# Mutating a nanobody against an Xcc1710-like domain

The starting design is a nanobody (VHH) modelled against an Xcc1710-like domain-containing protein. All structures and binding outcomes here are computed rather than measured.

Target sequence: MSLQLQTDSGQKLFTGHGEGYVSVNTHRYRQPIVVMAAEVRTDWPATDFAALTSAHFEYFLALQPEVLLLGTGARQQFAHPELYRELIKARIGIEFMDTPAACRTYNILVAEDRKVVAAVLI

Starting nanobody: QVQLVESGGGLVQSGDSLRLSCTASGRNFIFLAMGWYRQAPGKRRELVADIILYDELEYADSVKGRFTISRDNTKDTVYLQMNSLKPEDTAVYYCNAFVLGPYGQYWGKGTQVTVSS

Backbone model:
Amino acid sequence: MSLQLQTDSGQKLFTGHGEGYVSVNTHRYRQPIVVMAAEVRTDWPATDFAALTSAHFEYFLALQPEVLLLGTGARQQFAHPELYRELIKARIGIEFMDTPAACRTYNILVAEDRKVVAAVLI
Amino acid sequence: QVQLVESGGGLVQSGDSLRLSCTASGRNFIFLAMGWYRQAPGKRRELVADIILYDELEYADSVKGRFTISRDNTKDTVYLQMNSLKPEDTAVYYCNAFVLGPYGQYWGKGTQVTVSS
């Protein structure tokens, strides 16, 4: 399959994951990313789960998703709800899961035509 | 799945009080917010009162000072005390719960409150 058949003009979907990376369409990423149907963003300043702040969650207010899937790395971790209080006030759905699970769940929700944003840590 | 059951509605006169209750049922849910919305005929559903993370109370301007929201820490029950009721408070009152998860919001079937002049 040529790269032209899998250009970035189509819907963004996770196509793989492994040690230290996730793949979206034909691109491999070795840093935290934010994925939605229209684009992949690399400007989310999160580094790892323990360093997440309220500002990292408030980043998603401008995107106005129905649901935010937060991929927490190799294992599932849960943030204290105080960190995402503003998402609660905006009634944005939020779910925490390990990054492989977030990739799979994102693809399912996008296929269901949901307005989903996946924010994944590596 | 969360089920929400409201009670306490009814027909009252202007100036009266009512207390609504809403009991949530379901297992393994993390409640991020619980509250009350209302919808009068021909109008949009509007927020009345909300409890966010057990410590932040939010009220519509039209009910401040007359309505009080509270929660029973030993039950999954939220209350709305409605004092000094006015005809413009007439509406179906809906319980709302917001839980951790991709689907987030759950609604009760509603309870009718009618305030006659």

Numbering is sequential along each chain, not by an antibody scheme. The binder's CDR1 and CDR2 lie against the target helix bearing P81, Y84, R85, I88 and K89, and CDR2 forms salt bridges with target R85, K89 and R91. CDR3 follows the target strand from G93 to F96 and reaches R114. Each candidate mutates the best binder so far, called the parent, and is compared with it.

## 1. F98D

Binder F98, in CDR3, packs against target I88, R91, I92 and G93. In a word, the prediction for F98D is worse, and by a wide margin. Aspartate only grazes target I88 and R91. A short, charged side chain probably cannot cover this largely nonpolar patch, even with an arginine nearby.

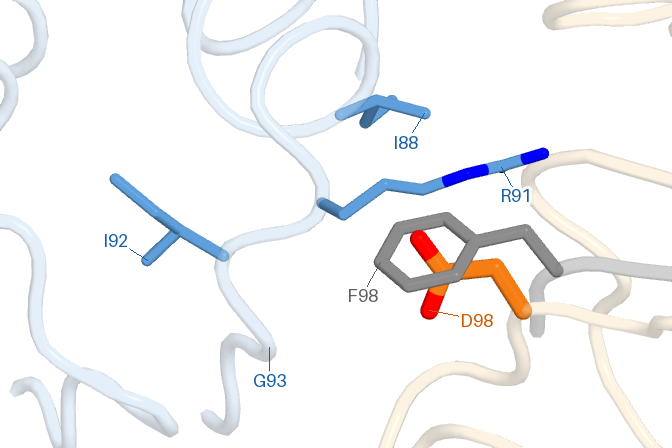
F98D beside target I88, R91, I92 and G93, with the old side chain gray, the new one orange and target residues blue. Here and below, any dashes link polar atoms that lie close in one sampled model; the description keeps to bonds found in a majority of the models.

## 2. L53V

Binder L53, in CDR2, rests on target P81, E82, R85 and I88. The L53V change is predicted to hurt binding. Valine reaches only P81, and binder D55 loses its salt bridge with target R85. The shorter side chain seems unable to span the helix face.

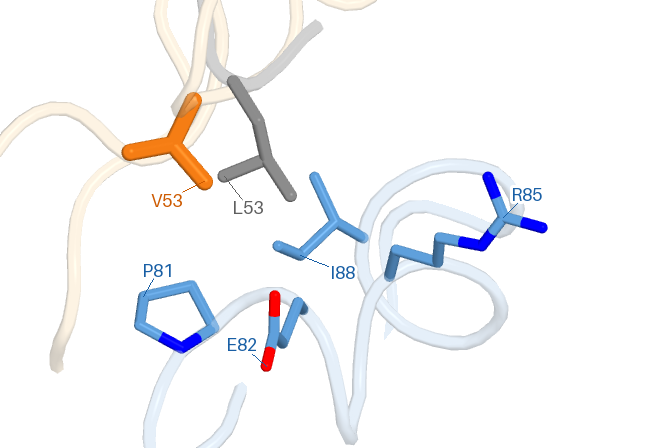
L53V with target P81, E82, R85 and I88.

## 3. L53Y

Tyrosine replaces the same leucine on the target helix. The computed outcome of L53Y is a loss of binding. The ring touches target H80 and P81 but leaves E82, R85 and I88, suggesting that extra bulk is no substitute for fit.

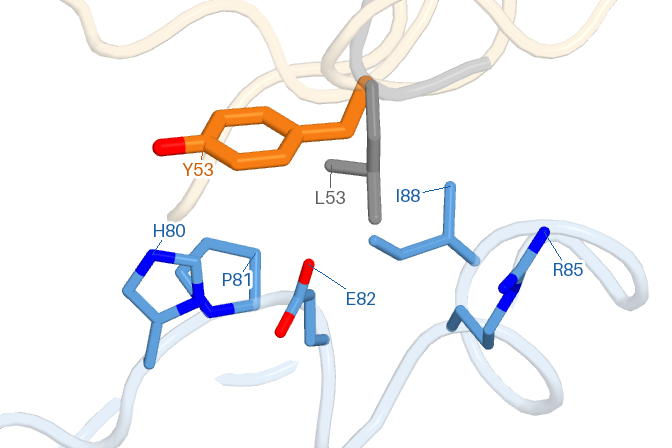
L53Y with target H80, P81, E82, R85 and I88.

## 4. L100V

Binder L100, in CDR3, sits against target F78, I94 and F96. The prediction for L100V comes out far worse. Valine merely brushes target Y84 and I94, so leucine's extra carbon is probably needed to reach this hydrophobic cluster.

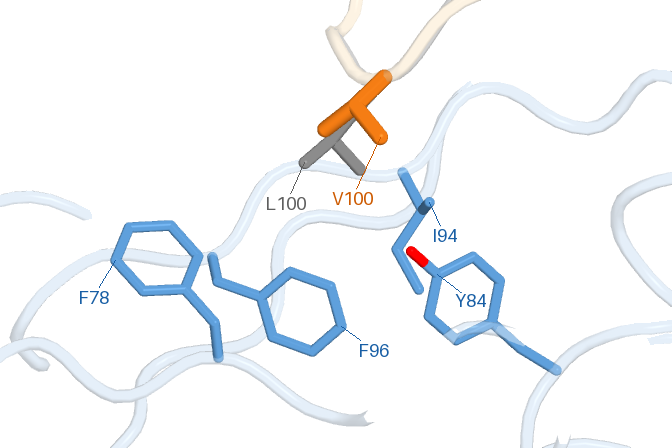
L100V with target F78, Y84, I94 and F96.

## 5. I52D+L53E

In CDR2, binder I52 contacts target I88 and K89, while L53 covers the preceding stretch of helix. The I52D+L53E change greatly weakens predicted binding. The candidate cannot be placed reliably on the target, so its contacts are unknown. Two acids may be poor replacements for nonpolar packing despite the basic residues nearby, but their effects cannot be separated.

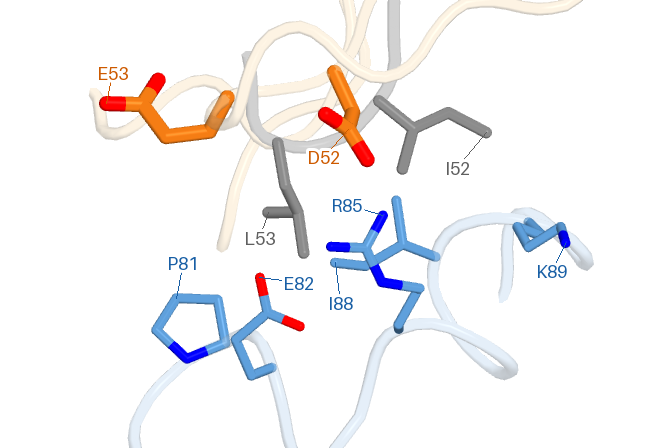
I52D+L53E laid onto the parent's pose, with target P81, E82, R85, I88 and K89.

## 6. L32V

Binder L32, in CDR1, touches target P81, Y84 and I88. The expected outcome of L32V is weaker binding. Valine keeps only I88, and binder L100 shifts from target F78, I94 and F96 to Y84. L32 may therefore both cover the helix and hold CDR3 in place.

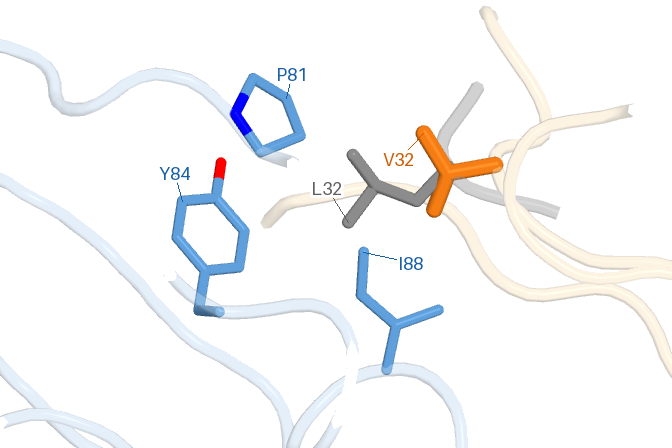
L32V with target P81, Y84 and I88.

## 7. F98L

Leucine replaces the binder phenylalanine lying on target I88, R91, I92 and G93. In a word, the prediction for F98L is better, and this candidate becomes the parent. Leucine retains I88, R91 and I92. Binder Y37 gains a hydrogen bond to target R91, and binder Y103 meets target L109, but both contacts also appeared with F98D and cannot alone explain the gain. Leucine plausibly preserves the nonpolar cover that aspartate lacked while fitting more easily than a ring.

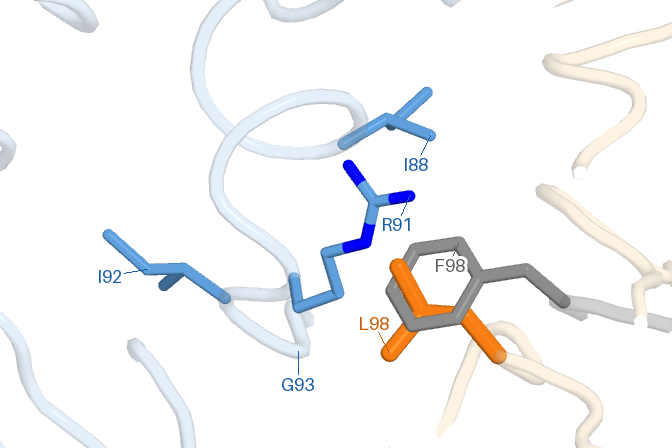
F98L with target I88, R91, I92 and G93.

## 8. L100W

Tryptophan replaces the binder leucine facing target F78, I94 and F96. The L100W change sharply reduces predicted binding. The indole touches F78 and E95 but loses I94 and F96, and binder L32 parts from target Y84. Taken with L100V, this suggests a site with narrow limits on size and shape.

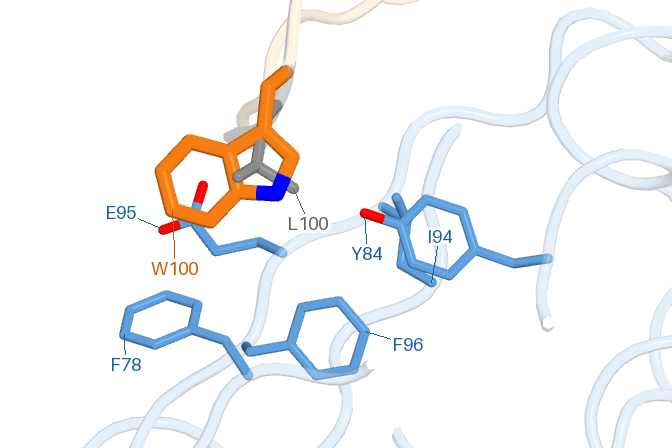
L100W with target F78, Y84, I94, E95 and F96.

## 9. G104P

Binder G104, in CDR3, makes only glancing contact with target G93. The computed outcome of G104P is a gain in binding, and the mutation is carried forward. Proline packs against target V67 and G93, while binder Y103 adds packing and a hydrogen bond with target E112. The proline ring supplies nonpolar surface and may also stiffen the loop in a useful shape.

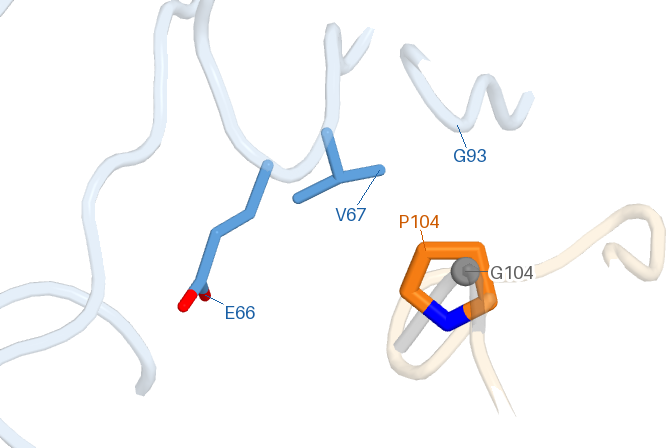
G104P with target E66, V67 and G93.

## 10. I52E+Y103H

Binder I52 lies on target I88 and K89. Binder Y103, in CDR3, contacts target L109, E112 and R114, hydrogen-bonding to E112. The prediction for I52E+Y103H is much worse. Glutamate keeps I88 and forms a salt bridge with target R85, but neighbouring binder L53 loses R85 and I88. Histidine makes only a hydrogen bond to R114. The new polar contacts apparently fail to repay the lost packing, though either mutation could be responsible.

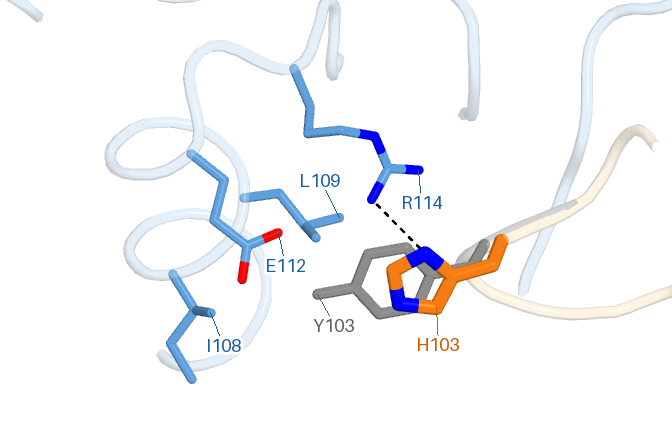
Y103H with target I108, L109, E112 and R114.

## 11. G101Y

Binder G101, in CDR3, forms a backbone-to-backbone hydrogen bond with target I94. The G101Y change is expected to hurt binding severely. Tyrosine packs on target E95, but the backbone bond disappears and binder L100 also loses I94. Glycine's lack of a side chain probably lets the loop approach the strand closely.

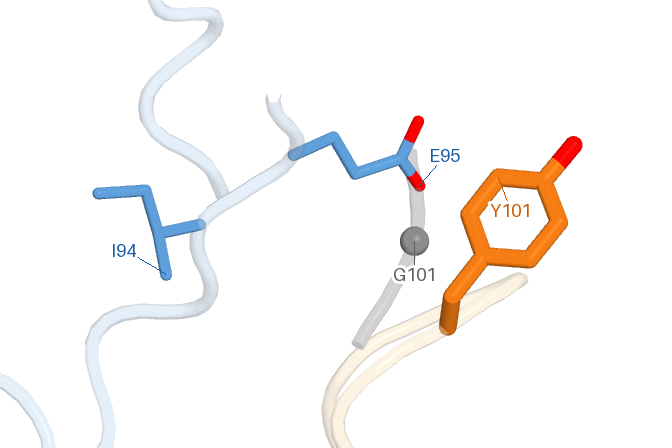
G101Y with target I94 and E95.

## 12. P102K

Binder P102, in CDR3, leans on target E95. The modelled outcome of P102K is no real change in binding, so proline stays. Lysine packs against target T105 and forms no salt bridge with E95. One modest contact seems to replace another.

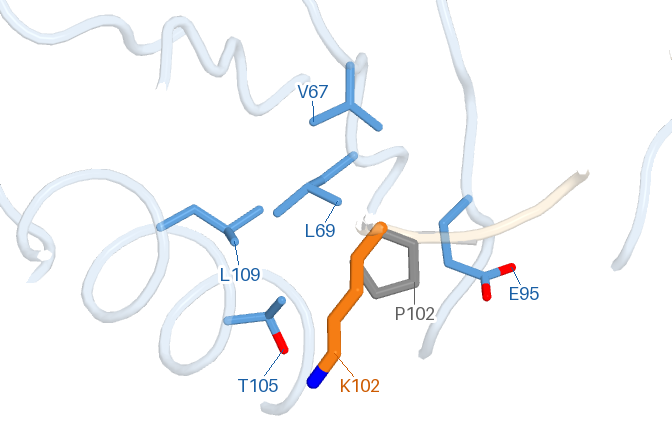
P102K with target V67, L69, E95, T105 and L109.

## 13. L53E

In the current parent, binder L53 covers target P81, R85 and I88. Put simply, the prediction for L53E is worse. Glutamate retains only P81 and does not pair with R85, while binder D55 loses its own bridge to that arginine. The position appears to need nonpolar packing more than another acid.

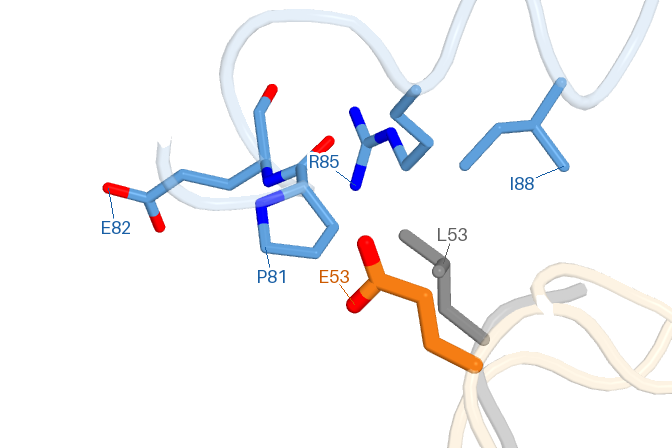
L53E with target P81, E82, R85 and I88.

## 14. Y54D+E58I

In CDR2, binder Y54 has no persistent target contact, and E58 only skims target K89. The Y54D+E58I change helps predicted binding, and both mutations enter the parent. Isoleucine packs against K89, presumably along the lysine's hydrocarbon stem, while D54 also lacks a lasting contact. The new packing is a plausible explanation, but neither mutation is tested alone.

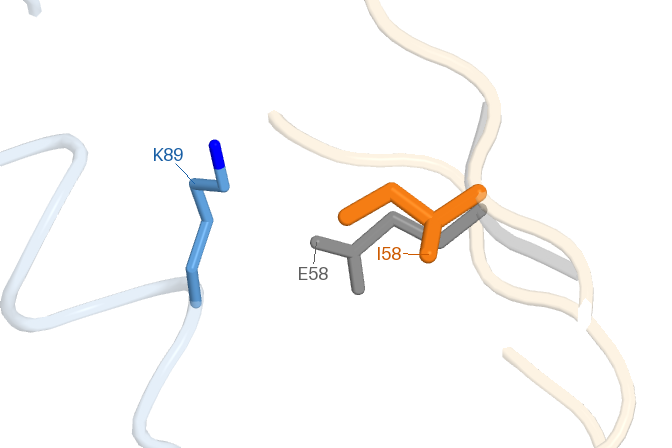
E58I with target K89.

## 15. D50E+L53Q

Binder D50, in CDR2, forms a salt bridge with target R91, and L53 rests on target P81, R85 and I88. The expected outcome of D50E+L53Q is a loss of binding. Glutamate preserves the bridge. Glutamine touches P81 and R85 and hydrogen-bonds to the P81 backbone, but misses I88. Binder L32 and L98 also lose packing. Reduced nonpolar contact may explain the result, which cannot be assigned to either mutation.

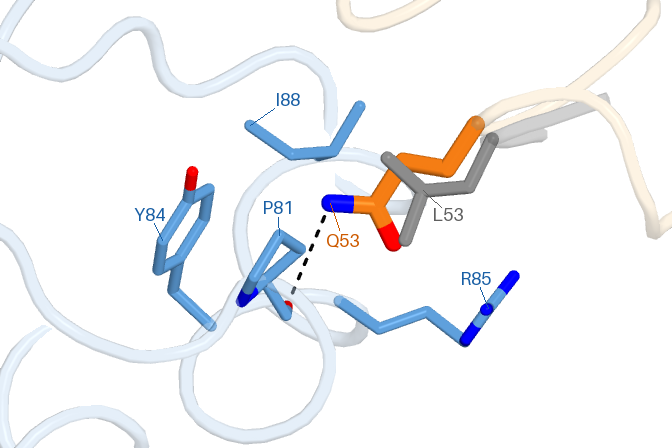
L53Q with target P81, Y84, R85 and I88.

## 16. L53Y+Y103G

Binder L53 contacts target P81, R85 and I88, while binder Y103 lies against target L109, E112 and R114. The prediction for L53Y+Y103G is far worse. The new tyrosine packs on P81 and I88 and hydrogen-bonds to target R85 and the E82 backbone, whereas glycine scarcely reaches R114. L53Y alone was unfavorable in an earlier parent, and removing the ring at 103 probably adds to the cost.

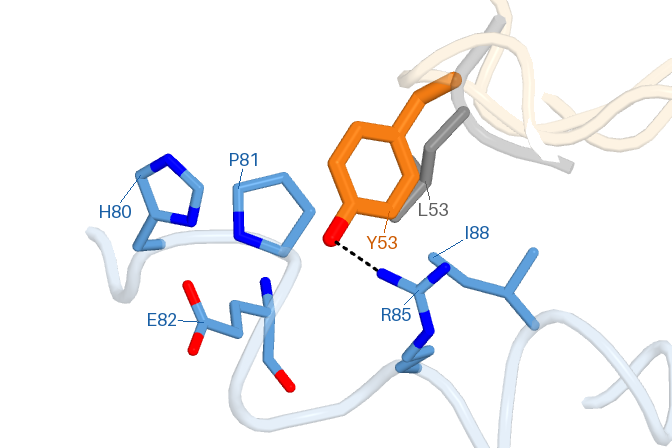
L53Y with target H80, P81, E82, R85 and I88.

## The resulting design

The best design is candidate 14, carrying Y54D+E58I+F98L+G104P. It is predicted to bind far better than the starting nanobody, and its interface is modelled with confidence.

Final nanobody: QVQLVESGGGLVQSGDSLRLSCTASGRNFIFLAMGWYRQAPGKRRELVADIILDDELIYADSVKGRFTISRDNTKDTVYLQMNSLKPEDTAVYYCNALVLGPYPQYWGKGTQVTVSS

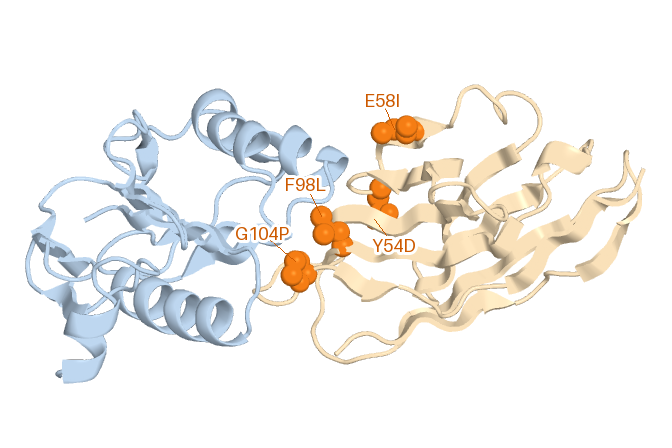
The final complex, with the target pale blue, the binder pale orange and side chains that differ from the start as orange spheres.

## What the target wants

The predictions favor well-fitted aliphatic side chains along the target helix and adjoining strand. Binder L32, I52, L53 and L98 surround target I88, and binder L100 meets target F78, I94 and F96. Leucine is preferred over every alternative tried at 32, 53, 98 and 100.

In CDR3, the favored arrangement has glycine at 101 for backbone bonding to target I94, proline at 104 against target V67 and G93, and tyrosine at 103 against target L109, E112 and R114, although 103 is changed only in pairs. Position 102 accepts either proline or lysine.

Around this core, binder D50, D55 and E56 pair with target R91, R85 and K89, and binder I58 packs on K89. The predictions argue against placing further acids at the packing positions 52, 53 and 98, shortening the leucines at 32, 53 and 100, or introducing large rings at 53, 100 and 101.